Mutating a nanobody against a Nocardioides polyketide cyclase

Target, polyketide cyclase from Nocardioides: MRTSYSFSASWVTPASMAEVASVVSDLERYPEWWPQVRAVAKIDDDTARVLCRAALPYTLDLVLHAVSREAPVLEVALSGDLDGWVRWTLSEADGGTRTEFEQEVAARGALAAASYVARPLLRWNHDRMMAGCRAGLERRLV

Starting nanobody, numbered sequentially along the chain: QVQLVESGGGLVQVGGSLRLSCVVSGSVDRLARMGWYRQAPGKRREMVADIYGFDRTKYAGSVKGRFTISRDNAKKTSYLQMNNVKPEDTGVYYCRLIYYHDYWGQGTQVTVSS

Predicted starting complex, target first:
């Protein structure tokens, strides 16, 4: 679907699985290390409202819900400007922890309309978001 | 302005089946994420089932394989099919919609009798 996106990324962080899991599972503290996550407001222990902005001049307004926190897998449901899910999968690797990130989302509203004409730009913007995630996670843990 | 109304609760025998419905009214264009929760007397409310984007689902371990959550966006309705019910399934069942805000229904009683 033109308004739906699948993203994946994989990298190794030189830290233990427990350390990586602790950081990625703590949604409330994402703005401390992930610059593109601009604000988080806790709703309950598993639910937070999140504002995200990468390189492009628009802000995503999302509600995240941790549907699973069972390491080595963390899964988060998304709703709001995007509907979908994110899954973190951690495994042991030479030099630390392999972090696999998978995401499937459908854009809504004006962002859905933009997907028909600017899809590669929106994918590039997501790549900027994930570069910030990877760099931020390494700074937080190493 | 957004209202969730559960229905379909009632008395059901152990091993039986029951289907709960949750109708959403108001200015909501889709059921992006729906959940069913339950609360037994003297216990805290617990998640039973979630359905979210791309029809992914998550179930509490105690109901996995017996309950099925689904939704119909055209009817703005979520369903919880309860099969092979047990006495511990007794309680008030609430539906939940998460969109930009968190919305709850008033609940419907399910009582499992032997």
């Amino acid at each position: 679907m033109r308004t739906s996106y699948s993203f994946s990324a994989s990298w190794v962080t030189p830290a233990s699985m427990a350390e990586v899991a602790s950081v990625v599972s703590d949604l409330e503290r994402y703005p401390e290390w992930w610059p593109q996550v601009r604000a988080v407001a806790k709703i309950d222990d598993d639910t937070a409202r999140v504002l995200c902005r990468a390189a492009l001049p628009y802000t995503l307004d999302l509600v995240l819900h941790a549907v699973s926190r069972e390491a080595p897998v963390l899964e988060v449901a998304l709703s709001g400007d995007l509907d979908g899910w994110v899954r973190w999968t951690l495994s042991e690797a030479d030099g630390g922890t392999r972090t696999e990130f998978e995401q499937e989302v459908a854009a809504r509203g004006a962002l859905a309309a933009a997907s028909y004409v600017a899809r590669p730009l929106l994918r590039w913007n997501h790549d900027r978001m994930m570069a910030g995630c990877r760099a931020g996670l390494e700074r937080r843990l190493v | 302005q957004v209202q969730l109304v559960e229905s379909g609760g009632g008395l059901v025998q152990v091993g039986g089946s029951l289907r709960l419905s949750c109708v959403v009214s108001g200015s909501v264009d889709r059921l992006a994420r729906m959940g069913w929760y339950r609360q037994a007397p003297g216990k805290r409310r617990e998640m039973v089932a979630d359905i979210y984007g791309f029809d992914r689902t998550k179930y509490a371990g105690s109901v996995k394989g017996r309950f099925t959550i689904s939704r119909d966006n055209a009817k703005k309705t979520s369903y919880l099919q309860m099969n092979n019910v047990k006495p511990e399934d007794t309680g008030v069942y609430y539906c939940r919609l998460i969109y930009y805000h968190d919305y709850w229904g008033q609940g419907t009683q399910v009582t499992v009798s032997s």

All structures here are computed models, and the effects on binding are estimates drawn from them that no experiment has tested.

Step 1. The starting nanobody is the reference, and the mutations are D50->E/Y100->F. D50 in CDR2 grazes target H65 and V67. Y100 in CDR3 lies against target D61, G80 and D81, hydrogen-bonds to the side chain and backbone of D81, and reaches target R49 through its own backbone. The pair is strongly disfavored by the calculation, and no reliable complex emerges. Phenylalanine lacks the hydroxyl that can bond to the D81 loop, a plausible cost, but the longer acid at 50 may also be responsible.

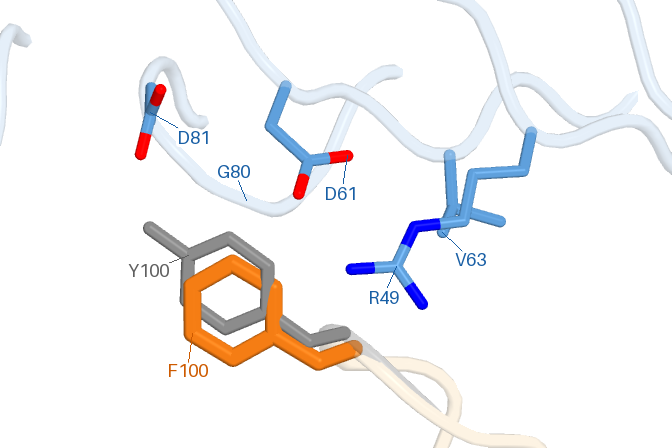
Y100->F overlaid on the earlier pose near target R49, D61, G80 and D81, with the old side chain gray, the new one orange and target residues blue. The close-ups each come from a single predicted structure, whose polar contacts are dashed; the text goes by what most predictions agree on, which may be fewer bonds.

Step 2. Y99->D replaces a CDR3 ring that rests on target G80, at a position whose backbone hydrogen-bonds to target S79. The variant comes out ahead in the prediction and becomes the reference. D99 itself only brushes target V63 and S79, but binder D29 gains a salt bridge with target R108, and Y100 shifts from D81 toward R49 and the D61 backbone. The gain may be indirect, with a smaller, acidic residue letting the loops settle differently near R108.

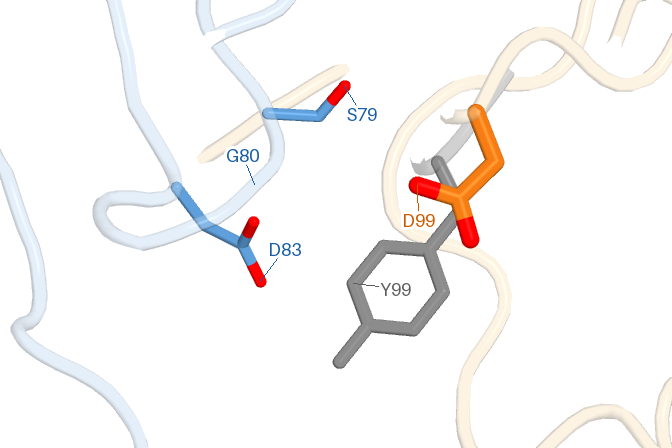
Y99->D beside target S79, G80 and D83.

Step 3. R56->Y changes a CDR2 arginine that forms a salt bridge with target E75 and lies on W85, close to the like charge of target R87. In silico, the variant underperforms by a wide margin. Y56 hydrogen-bonds to R87, but the salt bridge is gone, and binder Y52 loses its hold on E75 and W85. The pairing with E75 appears to be worth more than relief from repulsion by R87.

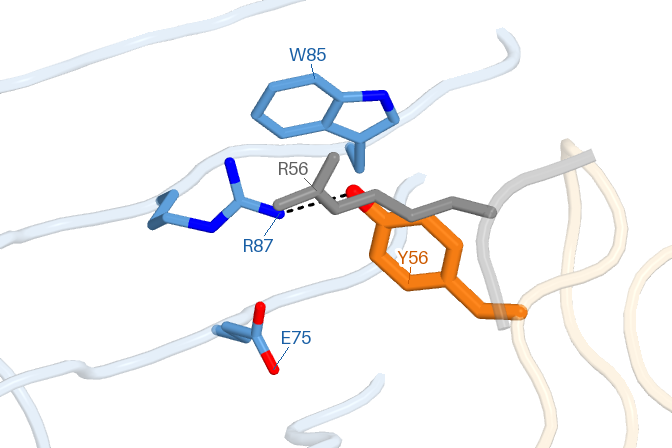
R56->Y with target E75, W85 and R87.

Step 4. In D50->N/Y100->I, the old D50 is in faint contact with target V67, while Y100 covers target R49, D61, V63 and G80 and hydrogen-bonds to the D61 backbone. Binding is predicted to weaken. I100 only skims those residues, N50 grazes target H65, and binder R33 loses its hydrogen bond to H65. Isoleucine probably lacks the reach and polar tip of tyrosine, although the two mutations cannot be separated.

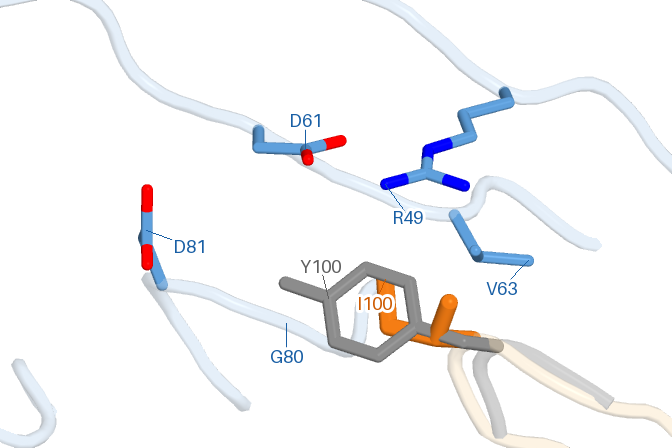
Y100->I among target R49, D61, V63, G80 and D81.

Step 5. Next comes F54->I/D99->A. F54 in CDR2 sits on a strand surface formed by target S4, G84, E104, V105 and A106, whereas D99 lightly touches V63 and S79. This variant falls far behind in the prediction, with no dependable placement on the target. A branched side chain may cover that surface poorly compared with a flat ring, and the acid introduced in step 2 is lost as well.

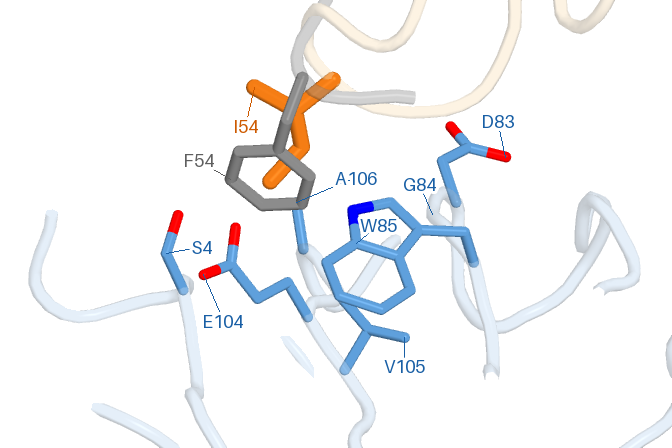
F54->I against target S4, G84, E104, V105 and A106.

Step 6. A32->L/R56->G alters a CDR1 alanine at the edge of target S79 and D83, together with the arginine that engages E75 and W85. The calculation heavily disfavors the combination and cannot settle on a bound arrangement. Removing the R56 side chain could be enough to explain this, given step 3, so little can be concluded about leucine at 32.

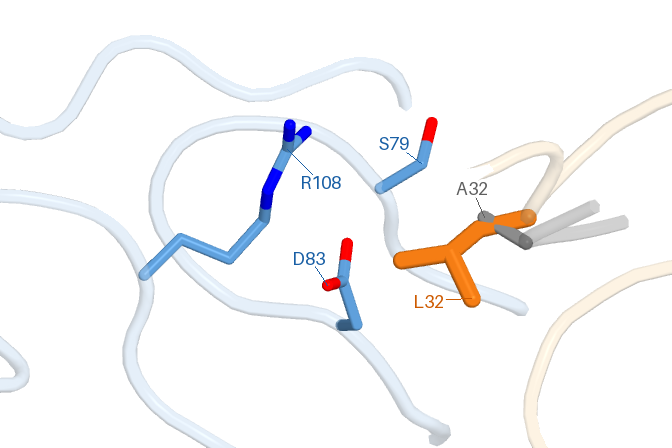
A32->L near target S79, D83 and R108.

Step 7. The mutations are R30->P/I98->Y. R30 in CDR1 forms a salt bridge with target D83 and lies along R108 despite their shared charge, and I98 in CDR3 contacts target H65. The variant is predicted to bind more weakly. Y98 keeps the H65 contact, but P30 retains only a slight touch on R108. Losing the bridge to D83 is a likely cost, though the bulkier residue at 98 may contribute.

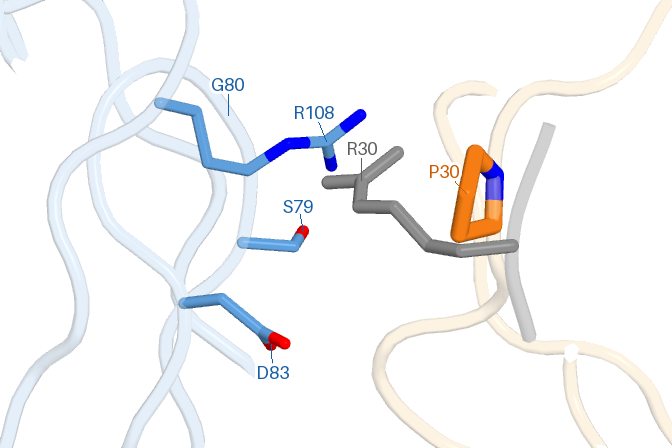
R30->P with target S79, G80, D83 and R108.

Step 8. M34->V changes a CDR1 residue that has no lasting contact with the target. Predicted binding is essentially unchanged, and the reference stays. V34 also remains away from the target. Elsewhere, D99 gains a salt bridge with target R108 and a backbone hydrogen bond to S79, while Y100 loses contacts with R49 and D61. These small shifts may offset one another.

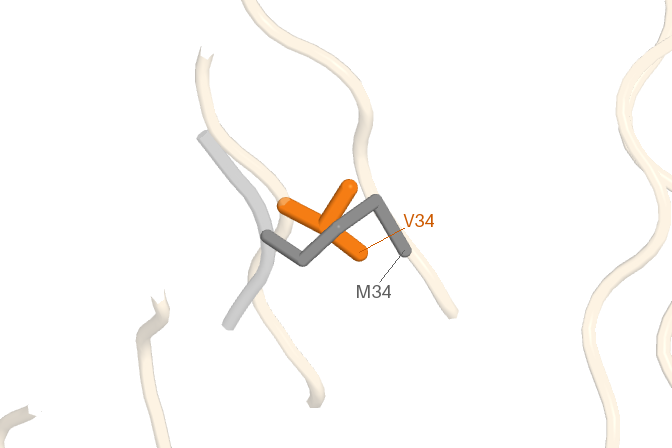
M34->V, with no target residue near enough to be drawn.

Step 9. F54->R/R96->S exchanges the ring lying on target G84 and its neighbors, and the CDR3 arginine that forms a salt bridge with target D44. The pair underperforms badly in silico, leaving no trustworthy model of the complex. Either loss could matter: a flexible, charged chain is an unlikely substitute for the ring, and serine cannot form the salt bridge.

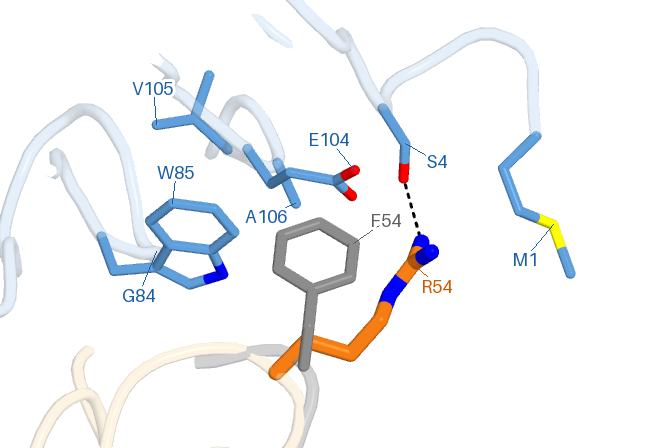
R54 from F54->R near target S4, G84, W85 and E104.

Step 10. In D29->E/G53->A, D29 of CDR1 is paired with target R108, and G53 of CDR2 just reaches target G84 and W85. The prediction puts the variant about level with the reference, so it is not carried forward. E29 preserves the salt bridge, and the methyl of A53 meets target D83 and G84. Both conservative changes seem to be tolerated, but the added contact brings no evident gain.

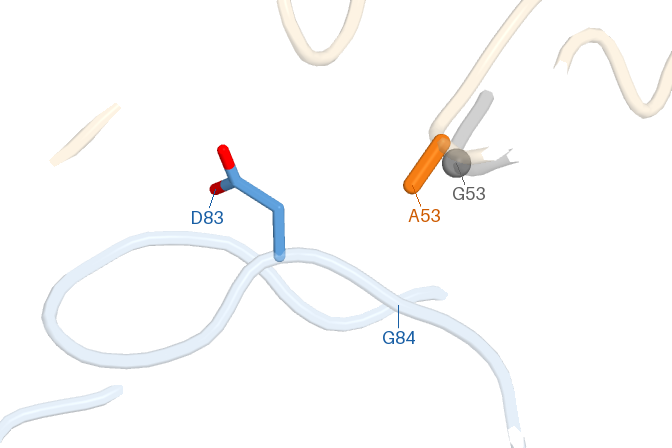
G53->A next to target D83 and G84.

Step 11. Y52->N/R56->Y changes both CDR2 partners of target E75. Y52 hydrogen-bonds to it while lying across target V67, A77 and W85, and R56 supplies the salt bridge. The variant is predicted to bind far more weakly, and its position on the target is unresolved. R56->Y is already costly alone, and the short asparagine probably gives up hydrophobic coverage too.

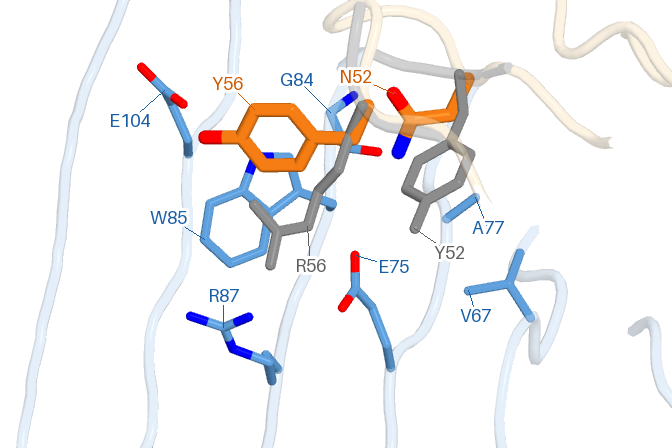
Y52->N/R56->Y overlaid on the earlier pose, with target V67, E75, A77, W85 and R87.

Step 12. F54->W enlarges the ring that contacts target S4, G84, E104, V105 and A106. The mutation is disfavored by the calculation. W54 keeps G84 and V105 and picks up W85, but leaves S4, E104 and A106. Binder Y52 and R56 both lose contact with W85, and Y52 loses its hydrogen bond to E75. The indole seems to displace its neighbors, suggesting that ring size matters here.

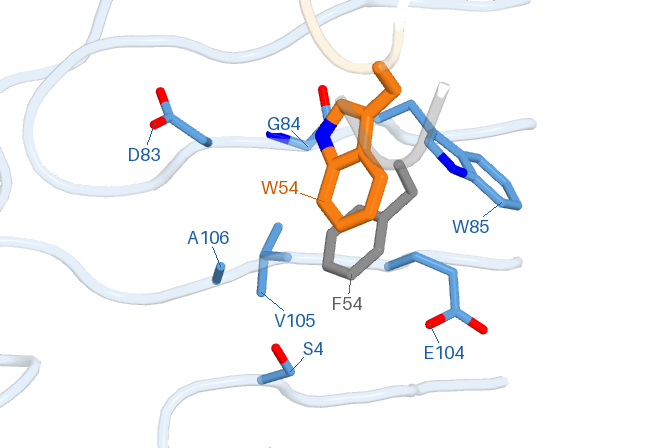
F54->W with target S4, G84, W85, E104, V105 and A106.

Step 13. Y52->M replaces the tyrosine that spans target V67, A77 and W85 and hydrogen-bonds to E75. The variant comes out behind in the prediction. M52 still contacts V67 and A77, but neither W85 nor E75. Hydrophobicity alone apparently does only part of the job, with the ring and hydroxyl supplying the rest.

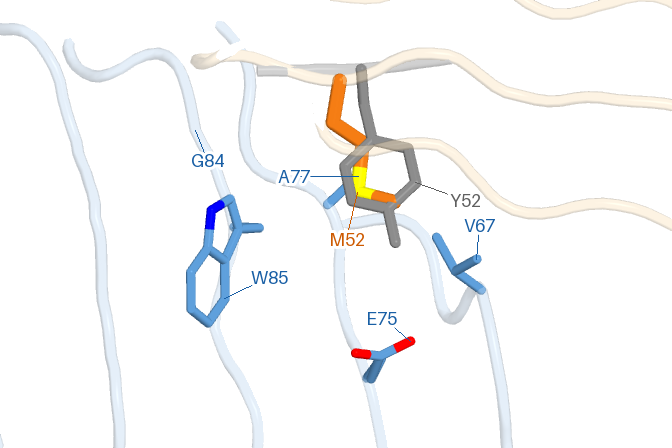
Y52->M among target V67, E75, A77 and W85.

Step 14. F54->I/R56->S substitutes the ring on the target's G84 and V105 surface and the arginine at E75 and W85. Together they are predicted to weaken binding greatly, and no convincing complex forms in the model. Each position has proved sensitive alone, so both mutations may contribute.

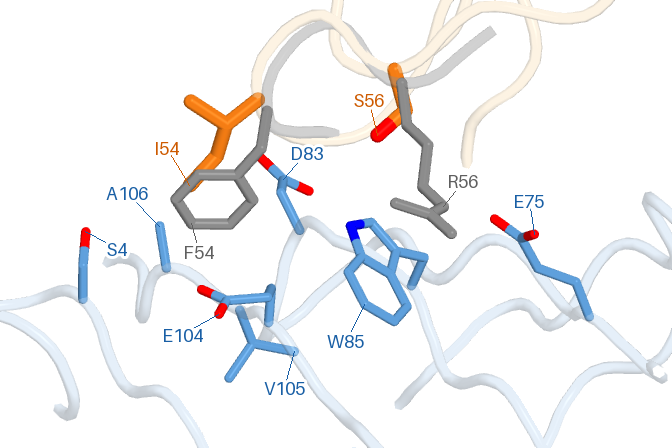
F54->I/R56->S with target S4, E75, W85, E104 and V105.

Step 15. A32->P/M34->V combines two CDR1 mutations. A32 makes marginal contact with target S79 and D83, and M34 has no steady partner on the target. The pair outperforms the reference in silico and replaces it. P32 now sits against S79 and D83, binder R33 reaches target A77, and the D99 backbone hydrogen-bonds to S79. Since M34->V alone makes little difference in step 8, proline is the likelier source of the gain, perhaps by filling a small gap and stiffening the loop.

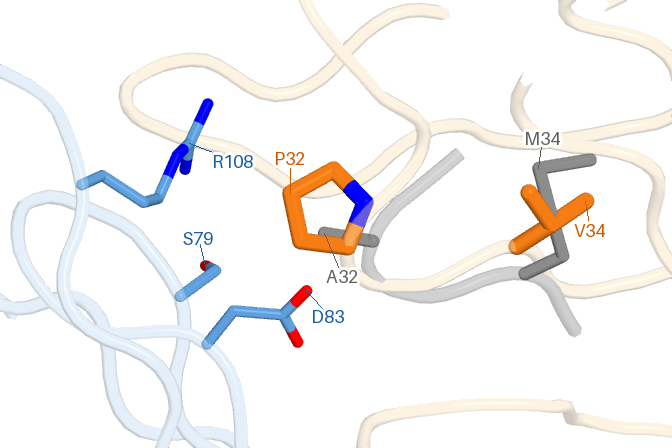
A32->P/M34->V, with target S79, D83 and R108.

Step 16. The mutations are R30->Y/Y100->V. In the new reference, R30 lies on target D83 and R108 and forms a salt bridge with D83. Y100 contacts target D61, G80 and D81, with hydrogen bonds to R49, G80 and D81. The calculation disfavors this variant. Y30 keeps the packing without the charge pairing, V100 rests only on target V63, and binder D99 loses its hydrogen bonds to S79 and G80. The loss of polar contacts at either mutated position could account for the result.

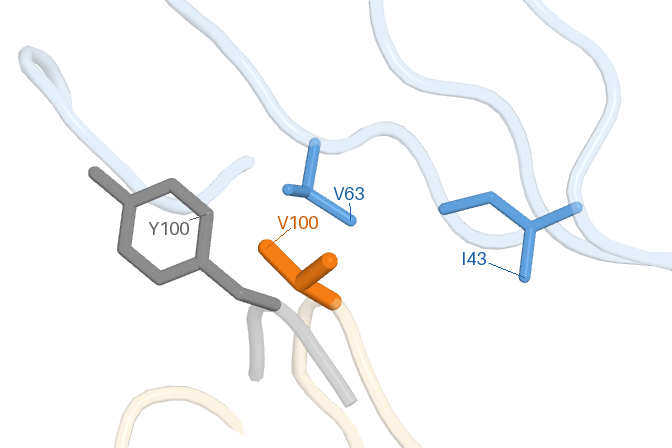
Y100->V near target I43 and V63, with the old binder overlaid on the new pose.

Step 17. In R33->F/D55->G, R33 of CDR1 hydrogen-bonds to target H65 and lies against H65 and A77, while D55 of CDR2 has no persistent target contact. The variant is predicted to bind much more tightly and becomes the reference. F33 keeps both packing partners without the hydrogen bond, and G55 stays clear of the target. Binder K58 gains a salt bridge with target E70, R96 hydrogen-bonds to T47, and Y52 packs more closely on E75. A ring may suit the histidine and alanine surface better than a charge does, and glycine may ease the CDR2 turn, but neither mutation is tested alone.

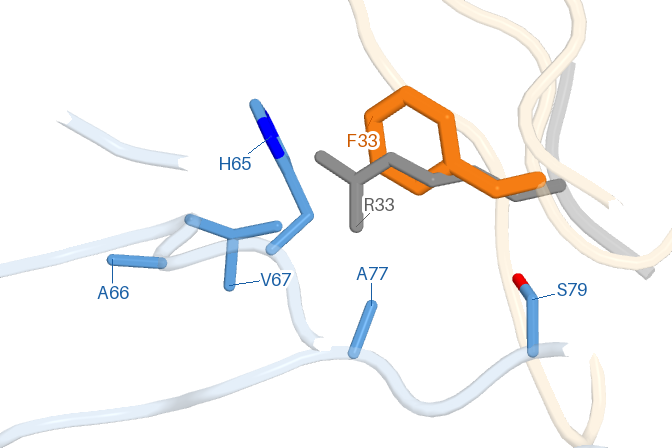
R33->F beside target H65, V67, A77 and S79.

Step 18. F54->N/I98->S changes the ring on target S4, G84 and E104 to A106, along with an isoleucine that contacts V63 and H65 and hydrogen-bonds to S79 through its backbone. The pair comes out far behind in the prediction. N54 contacts only target W85, S98 keeps just the backbone bond, and binder Y52 loses E75 and W85. Small polar side chains probably leave both patches poorly covered.

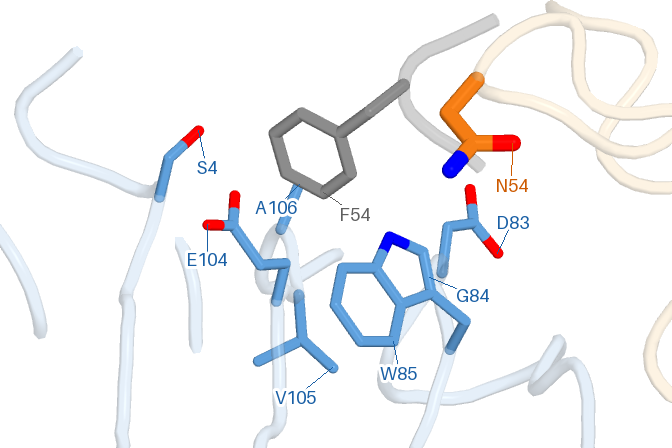
F54->N with target S4, G84, W85, E104, V105 and A106.

The best design is the reference from step 17. It carries A32->P/R33->F/M34->V/D55->G/Y99->D, has a confidently modeled interface, and is predicted to bind much more tightly than the starting nanobody.

Final sequence: QVQLVESGGGLVQVGGSLRLSCVVSGSVDRLPFVGWYRQAPGKRREMVADIYGFGRTKYAGSVKGRFTISRDNAKKTSYLQMNNVKPEDTGVYYCRLIDYHDYWGQGTQVTVSS

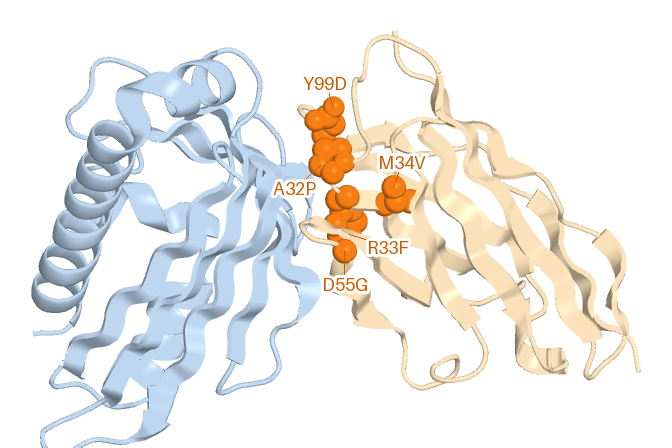
The final complex, with the target pale blue, the binder pale orange and the side chains that differ from the start as orange spheres.

The predictions favor a binder that lays aromatic rings across this target's strands and pairs with the charges around them. The clearest requirements are in CDR2, where single mutations support them: tyrosine at 52 to span target V67, A77 and W85 and bond to E75, phenylalanine at 54 for the surface from S4 and G84 to A106, and arginine at 56 to pair with E75. In CDR1, they favor a compact proline at 32 against target S79 and D83, and F33 on H65 and A77, the latter in combination with G55.

In CDR3, aspartate is preferred to tyrosine at 99, and in the final model it joins D29 in pairing with target R108. Binder Y100 at the target's G80 and D81 loop, I98 on V63 and H65, and the salt bridges from R30 to D83 and R96 to D44 also look worth keeping, although those positions change only in double mutants. The calculations argue against enlarging or shrinking the ring at 54, replacing the tyrosines at 52 and 100, or removing the positive charge at 56.